# Nanobody substitutions against phosphopantetheine adenylyltransferase

The target is bacterial phosphopantetheine adenylyltransferase: MGNAVIYPGSFDPPTEGHMNVIERASKVFDRVIVAVAINSTKQSVFTPDERVSLLKKIFKDNASIEVDKFEDRLLVDYAKSKKVNVIIRGLRTVSDYEFENQMSLANRKLAPNIEILFMMAESRYSHFSSSLIKEIARLGGPVEGMLDPSIAKKLKEKLLK

The starting nanobody, numbered sequentially along its chain: QVQLQESGGGSVQAGGSLRLSCVASGSTSGINFMDWYRQAPGKQRELVAGITKDGRTYYGDFVKGRFTISRDNAKNTVYLQMDSLKPEDTAVYYCAANDMIDFDDYEVYWGHGTQVTVSS

Predicted structure:
């Protein structure tokens, strides 16, 4: 498990911002585990298996990237189970940084052997959360610069009732 | 939606004790972390203590064993026992809750805060 890193997220849906972080991480680390976090108490637009499948398809030609899922577990417990001591998080805004920094303190106290690293979002992605992207799509707005076109189409279909 | 209600703040002499309570209501089943933060005038908000859903606890470095966090799952309540209080502990204390499992669009819920004042 030399230079391995975990990149956790909901990926509901996977966004261009997520893809950017994953690709940049794959240039720094030998092995990137893209870990789909499943919260069984929350509804998602894409099922866990759909999210995993979308990510595997996008990264099928990059042997450094693997996709996994975990459900209703603390992140540090998942990392321990994978024998990976490094977690990477994306940062988009100043308020993300304040929260993420406090959570890093908590996680380091819970698991002192695990390091949390931050990767700054590129400015073009810094203002678009998955929730905002979903709301834009629900209102019929353009999301193609924020999502892969095929994901954007699937998102719009899932939001129709 | 999660709503948080703090209580137990007040004035106490240095060396004294207070017990803060935070009652959570609403859609609480997804909450994985419940924390206490504090903010003194002109200072940044800082972590005091936190507790996970499975009962693990953590503390800010300044606590140095003086505070103890605990929870009562039946009452959806988190407690902060504060002993050996110092004037430096004077601040508004906030309860916070979050589900950190939803790493892309996490929700942080905040209480309104309760004032703690420690006189020398």
């Amino acid at each position: 498990m030399g230079n391995a890193v975990i990149y956790p997220g909901s990926f509901d849906p996977p966004t261009e911002g997520h893809m950017n972080v994953i690709e940049r991480a794959s240039k720094v680390f030998d092995r990137v585990i893209v870990a789909v976090a499943i919260n069984s108490t929350k509804q998602s637009v894409f099922t866990p298996d759909e999210r995993v499948s979308l990510l595997k398809k996008i990264f099928k030609d990059n042997a450094s990237i693997e996709v996994d899922k975990f459900e209703d577990r603390l992140l540090v417990d998942y990392a321990k189970s994978k024998k990976v001591n490094v977690i990477i998080r994306g940062l988009r805004t100043v308020s993300d940084y304040e929260f993420e920094n406090q959570m890093s303190l908590a996680n380091r106290k819970l698991a002192p052997n695990i390091e949390i690293l931050f990767m700054m979002a590129e400015s073009r992605y810094s203002h678009f959360s998955s929730s905002l992207i979903k709301e834009i799509a629900r209102l019929g707005g353009p999301v193609e610069g924020m999502l892969d076109p095929s994901i954007a189409k699937k998102l719009k279909e899932k939001l129709l009732k | 939606q999660v709503q948080l209600q703090e209580s137990g703040g007040g004035s106490v002499q240095a060396g004294g004790s207070l017990r803060l309570s935070c009652v959570a209501s609403g859609s609480t089943s997804g909450i994985n972390f419940m924390d206490w933060y504090r903010q003194a005038p002109g200072k940044q908000r800082e972590l005091v203590a936190g507790i996970t859903k499975d009962g693990r606890t953590y503390y800010g470095d300044f606590v140095k064993g003086r505070f103890t966090i605990s929870r009562d799952n039946a009452k959806n309540t988190v407690y902060l026992q504060m002993d050996s209080l110092k004037p430096e502990d004077t601040a508004v204390y906030y309860c916070a809750a979050n589900d950190m499992i939803d790493f892309d669009d996490y929700e942080v819920y905040w209480g309104h805060g309760t004032q703690v004042t420690v006189s020398s």

All structures and outcomes here are computed predictions, untested by experiment.

## The CDR loops and the target's Pro8–Ser10 segment

The first candidate combines Ser29→Asn in CDR1, Thr52→Arg in CDR2, and Phe103→Tyr and Val108→Pro in CDR3. Ser29 touches target Thr41, Thr52 meets target Leu74 and Leu110, Phe103 nestles among target Pro8, Ala37, Leu75 and Arg89, and Val108 rests on target Phe99. The calculation strongly disfavors the set. No reliable binding arrangement emerges, so the cause cannot be located.

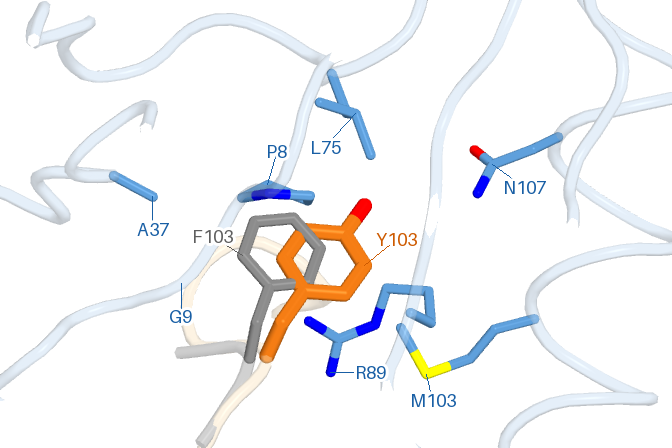
Phe103→Tyr near target Pro8, Ala37, Leu75 and Arg89, with the old side chain gray, the new one orange and target residues blue. Throughout, dashed lines are the polar contacts of just the one model drawn; a bond that most other predictions lack is treated as absent in the text.

Next come Asn98→His, Asp99→Val, Phe103→Met and Asp105→Val, all in CDR3. Besides Phe103's contacts, these positions supply Asn98's contact with target Phe99, Asp99's salt bridge to target Lys42 and Asp105's hydrogen bonds to target Ser131. Binding is predicted to weaken. Met103 reaches target Pro8 and Gly9, but His98 only grazes the target and neither valine finds a lasting partner. Lost polar pairings may contribute.

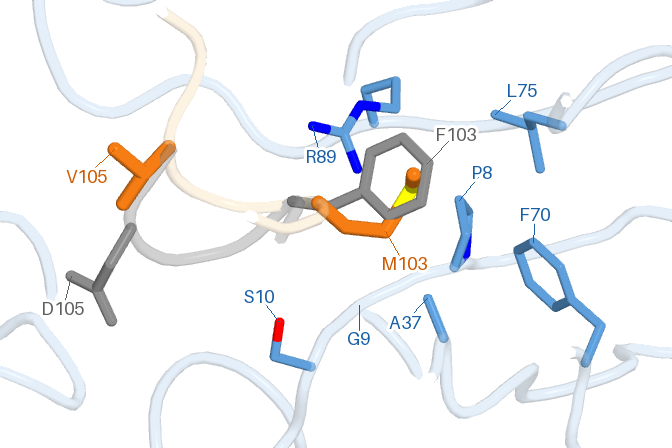
Phe103→Met and Asp105→Val, with target Pro8, Gly9, Ser10 and Arg89.

Arg56→Leu and Asp105→Gly follow. Arg56, in CDR2, pairs with target Asp77 and leans on target Leu110, while Asp105 lies against target Ser130 and Ser131. This candidate is predicted to bind far more weakly. Its placement is uncertain, though removing polar anchors from separate loops could explain the drop.

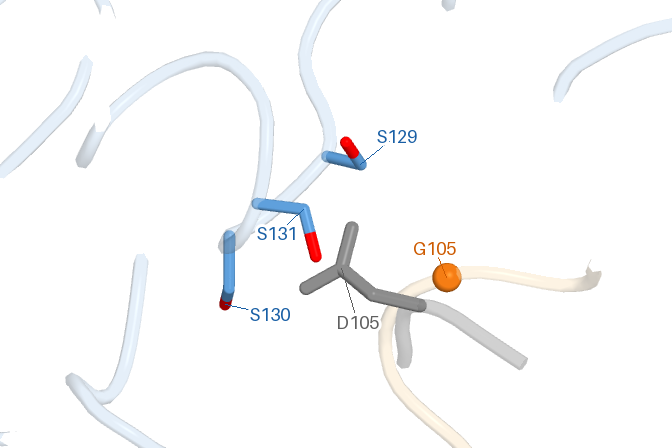
Asp105→Gly beside target Ser129, Ser130 and Ser131.

Asp54→Gly and Asp104→Thr replace a CDR2 acid near the like-charged target Asp77 and a CDR3 acid that hydrogen-bonds to target His18 and the Ser10–Phe11 backbone. The calculation disfavors the pair. Gly54 makes no consistent contact and Thr104 only skims its site, so losing those hydrogen bonds plausibly outweighs any relief from repulsion.

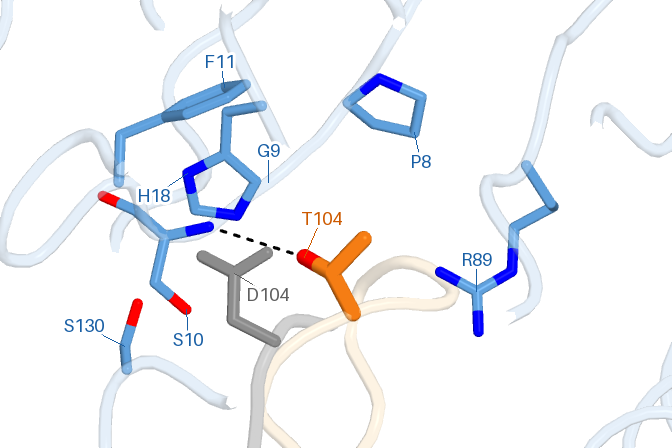
Asp104→Thr near target Ser10, Phe11 and His18.

Phe33→Tyr alters a CDR1 ring lying on target Leu74, Met103 and Leu110, and Phe103→Leu replaces the ring beside target Pro8 and Leu75. Predicted binding is essentially unchanged, and the starting design remains the running best. Tyr33 trades target Leu110 for a hydrogen bond to target Asn107, while Leu103 sits against target Arg89 and Gly90. Gains and losses may cancel.

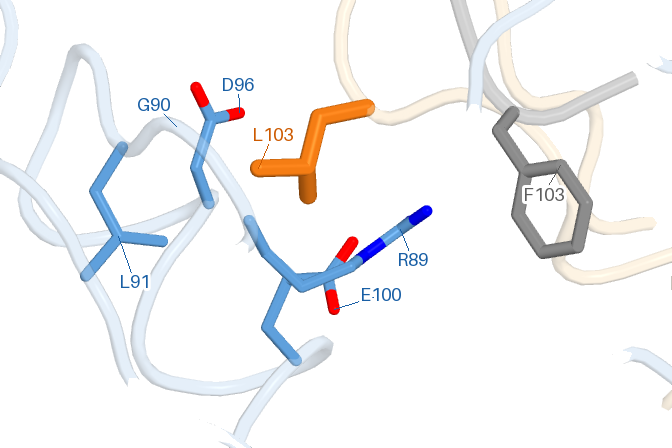
Phe103→Leu near target Arg89 and Gly90, with the old binder overlaid on the new pose.

## CDR3 between target Leu75 and the Asp96–Leu110 helix

Met100→Glu and Tyr106→Gln both fall in CDR3. Met100 touches target Met103, and Tyr106 hydrogen-bonds to target Asp96 and rests on target Phe99. The pair is predicted to strengthen binding and joins the running best. The nanobody resettles, with Glu100 lying against target Leu75 and hydrogen-bonding to its backbone, while Gln106 has no stable partner. A carboxylate can satisfy a backbone NH far better than methionine, which may explain the gain, although neither substitution is tested alone.

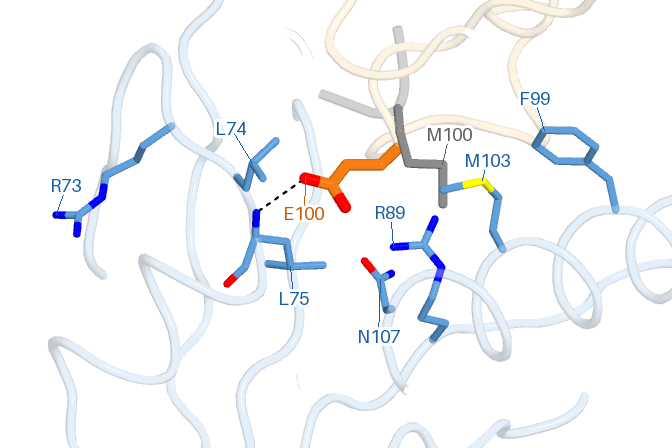
Met100→Glu among target Leu75, Arg89, Met103 and Asn107.

Gly30→Arg and Phe103→Pro come next. In the running best, the CDR1 backbone at Gly30 hydrogen-bonds to target Asn39 and Thr41, and Phe103 contacts target Arg89, Phe99, Glu100 and Met103. Weaker binding is predicted. The nanobody moves, and both new residues merely brush the target. Proline probably fills too little space, and arginine may not suit the backbone shape that glycine allows.

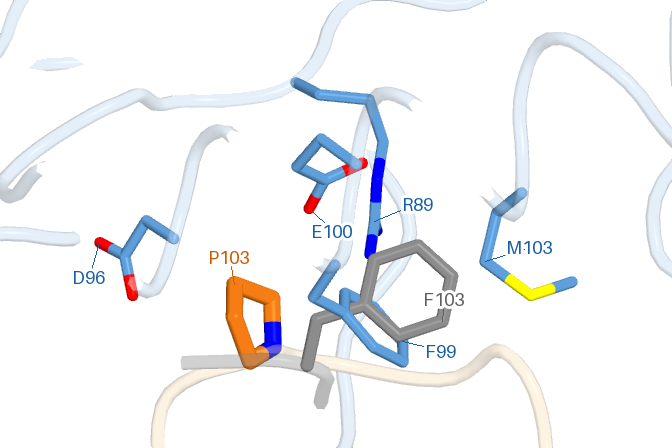
Phe103→Pro near target Arg89, Phe99, Glu100 and Met103.

Another candidate carries Ser29→Thr, Thr52→Ser, Tyr59→Lys and Asp104→Asn. Ser29 grazes target Thr41, Thr52 meets target Leu74 and Leu110, the backbone of CDR2's Tyr59 bonds to target Lys109, and Asp104 now forms a salt bridge with target Arg92. The calculation disfavors it. Thr29 changes little, Ser52 loses Leu110, and Lys59 loses the hydrogen bond. Neutral Asn104 bonds to the target's Gly90 backbone but gives up the salt bridge. These losses probably add up.

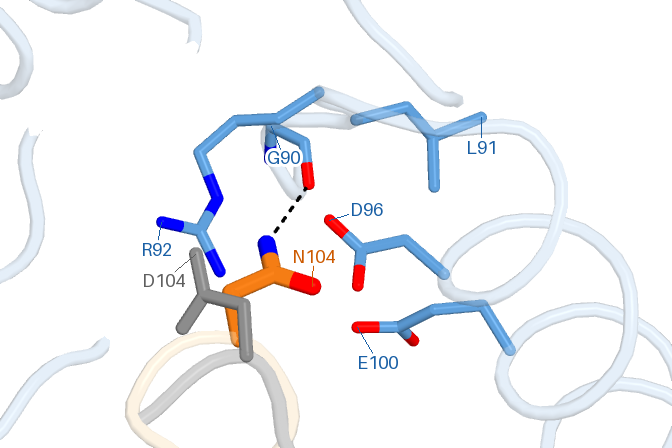
Asp104→Asn near target Gly90, Arg92 and Asp96.

Phe33→Tyr returns alongside Asn98→Gln. Phe33 still covers target Leu74, Met103 and Leu110, and Asn98 touches target Phe99. The candidate is predicted to bind more weakly. Tyr33 and Gln98 gain hydrogen bonds to target Asn107 and Gln102, respectively, but binder Glu100 loses its bond to the Leu75 backbone. New hydrogen bonds may not repay the disruption of an existing one.

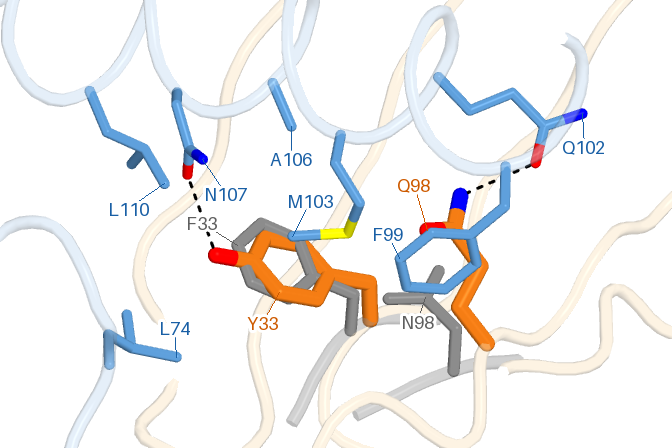
Phe33→Tyr and Asn98→Gln, with target Leu74, Phe99, Gln102 and Asn107.

## The CDR3 tip and the target's Ala37–Lys42 segment

Gly30→Ser, Ile101→Leu, Phe103→Leu and Asp105→Gly arrive together. Gly30 bonds to target Asn39 and Thr41, Ile101 touches target Gly9 and Ala37, Phe103 lies by target Arg89 and Phe99, and Asp105 bonds to target Ser129 and Ser131. The calculation favors this set, which becomes the running best.

In the adjusted complex, Ser30 keeps Asn39 and adds target Lys42. Leu101 reaches target Ile38, Asn39, Phe70 and Asp72, while Leu103 fits among target Pro8, Gly9, Arg89, Phe99 and Met103. Gly105 lets go of the target, but its flexibility may help the leucines settle. Leu103 and Gly105 each appeared earlier without a gain, so context probably matters.

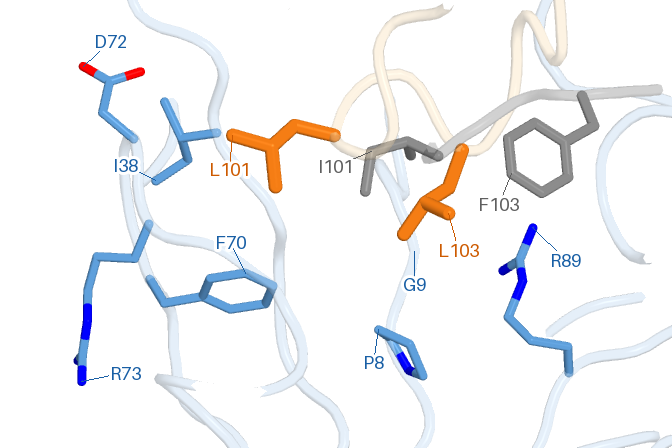
Phe103→Leu and Ile101→Leu near target Pro8, Gly9, Ile38 and Phe70, with the old binder overlaid on the new pose.

Asp99→Val and Glu100→Asp change neighboring acids. Asp99 pairs with target Lys42 and Asn39, while Glu100 bonds to target Asn107 and the Leu75 backbone. Binding is predicted to weaken sharply. Val99 only brushes Asn39, and Asp100 turns to Lys42, abandoning the glutamate's site. Aspartate is one carbon shorter and may lack the reach.

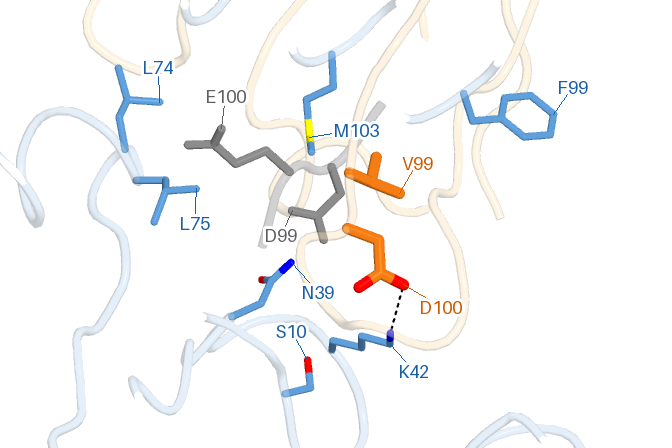
Glu100→Asp and Asp99→Val, with target Asn39, Lys42 and Leu75.

Ser30→Gly, Leu101→Val, Leu103→Ile and Gln106→Gly follow. Ser30 contacts target Asn39 and Lys42, the leucines occupy their sites by target Phe70 and Pro8, and Gln106 now bonds to target Arg92 and Glu100. This set is disfavored by the calculation. The glycines make little contact, Val101 touches only target Ala37, and Ile103 withdraws to target Arg89 and Arg92. Branching near the backbone may fit these sites less well than leucine's shape.

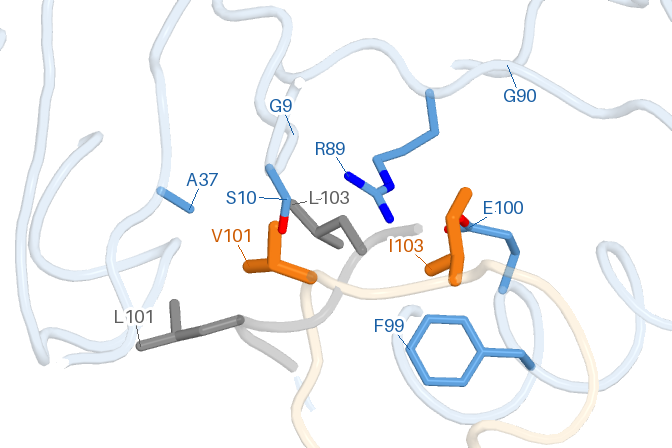
Leu103→Ile and Leu101→Val near target Gly9, Ala37 and Arg89.

## The helix face around target Gln102

Phe33→Ile replaces the ring now touching target Leu74, Ala106 and Leu110, while Gln106→Lys replaces the partner of target Arg92 and Glu100. The calculation shows no clear preference, so the running best stands. Ile33 hardly reaches the target. Lys106 forms salt bridges with target Asp96 and Glu100 but approaches the positive target Arg89 and Arg92. Attraction may offset repulsion and lost packing.

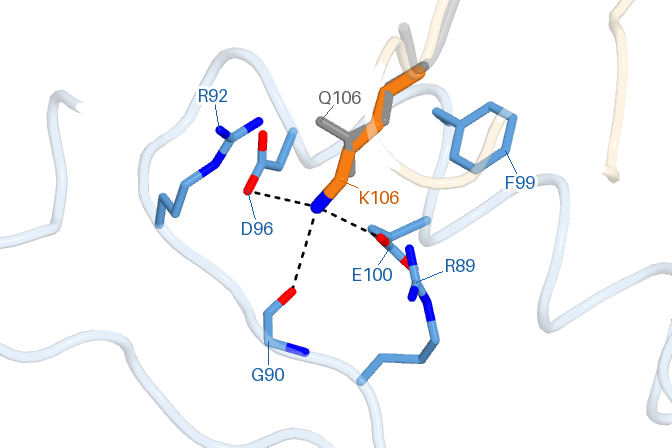
Gln106→Lys among target Arg89, Arg92, Asp96 and Glu100.

Asn32→Gln in CDR1 and Ala96→Ser at the base of CDR3 alter residues that just graze target Asn39 and Gln102, respectively. The candidate is predicted to bind more tightly and becomes the running best. Gln32 remains peripheral, whereas Ser96 hydrogen-bonds to Gln102. The added hydroxyl is the likelier contributor, though it is not tested separately.

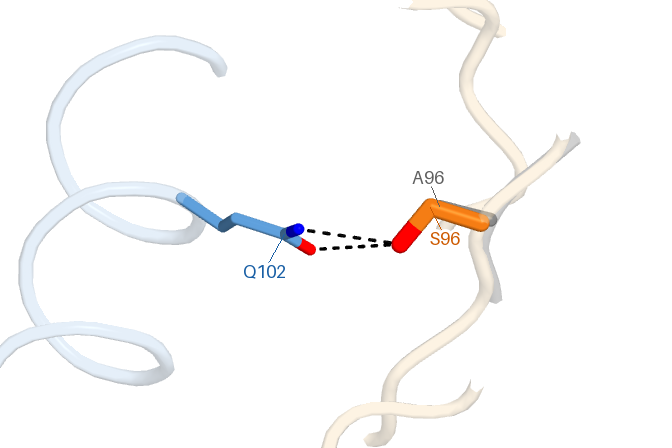
Ala96→Ser beside target Gln102.

Ser96→Thr, Asp99→Gln, Leu103→Phe and Val108→Leu form the next candidate. Ser96 bonds to target Gln102, Asp99 holds target Asn39 and Lys42, Leu103 sits by target Pro8 and Gly9, and Val108 covers target Glu98, Phe99 and Gln102. Much weaker binding is predicted. Thr96 and Leu108 preserve their contacts, but Gln99 loses the salt bridge and Phe103 moves toward target His18. Both could contribute, with the original ring apparently ill-suited to the remodelled loop.

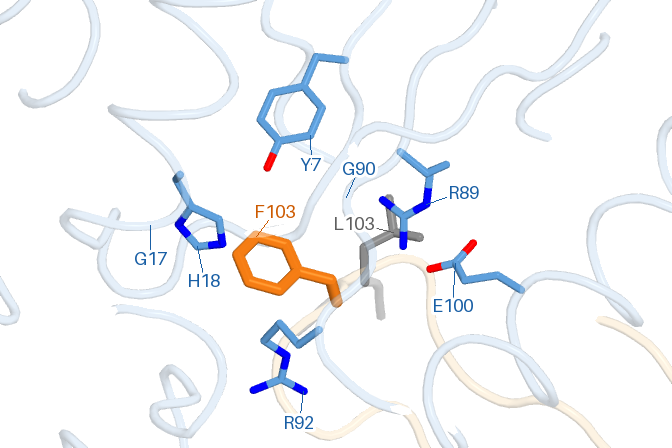
Leu103→Phe near target His18, Arg89 and Arg92, with the old binder overlaid on the new pose.

## The whole interface

The overall best carries Gly30→Ser, Asn32→Gln, Ala96→Ser, Met100→Glu, Ile101→Leu, Phe103→Leu, Asp105→Gly and Tyr106→Gln. It is predicted to bind far more tightly than the starting design, with a confidently modelled interface.

Its sequence is: QVQLQESGGGSVQAGGSLRLSCVASGSTSSIQFMDWYRQAPGKQRELVAGITKDGRTYYGDFVKGRFTISRDNAKNTVYLQMDSLKPEDTAVYYCSANDELDLDGQEVYWGHGTQVTVSS

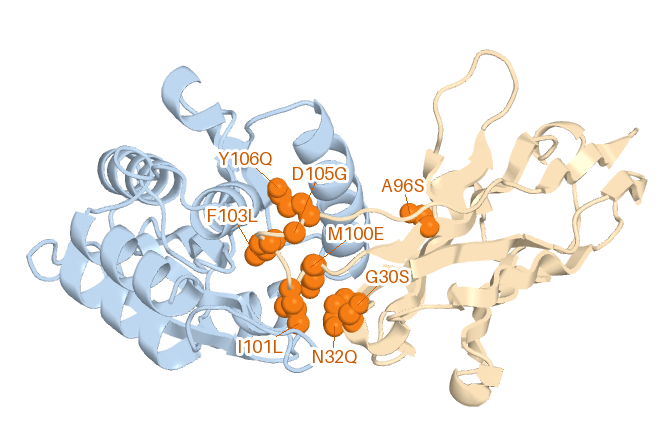
The final complex, with the target pale blue, the binder pale orange and side chains that differ from the start as orange spheres.

The predictions favor a CDR3 that mixes well-placed acids with fitted nonpolar side chains. Binder Asp99 and Asp102 pair with target Lys42, Asp104 pairs with target Lys134, and Glu100 reaches target Asn107 and the Leu75 backbone. Leucines at 101 and 103 suit the sites by target Phe70 and Pro8, in combination with Gly105. A small hydroxyl-bearing residue at 96 meets target Gln102.

Outside CDR3, binder Phe33, Thr52 and Tyr58 cover the largely nonpolar patch around target Leu74, Ala106 and Leu110. Binder Arg56 and framework Asp61 flank it with salt bridges to target Asp77 and Lys109.

Because substitutions come in groups, the cautions are inferences. The predictions argue against removing the charge at binder 56, 99 or 104, shortening Glu100, or exchanging the fitted leucines for β-branched or aromatic residues. Above all, they favor additions that leave the existing anchors in place.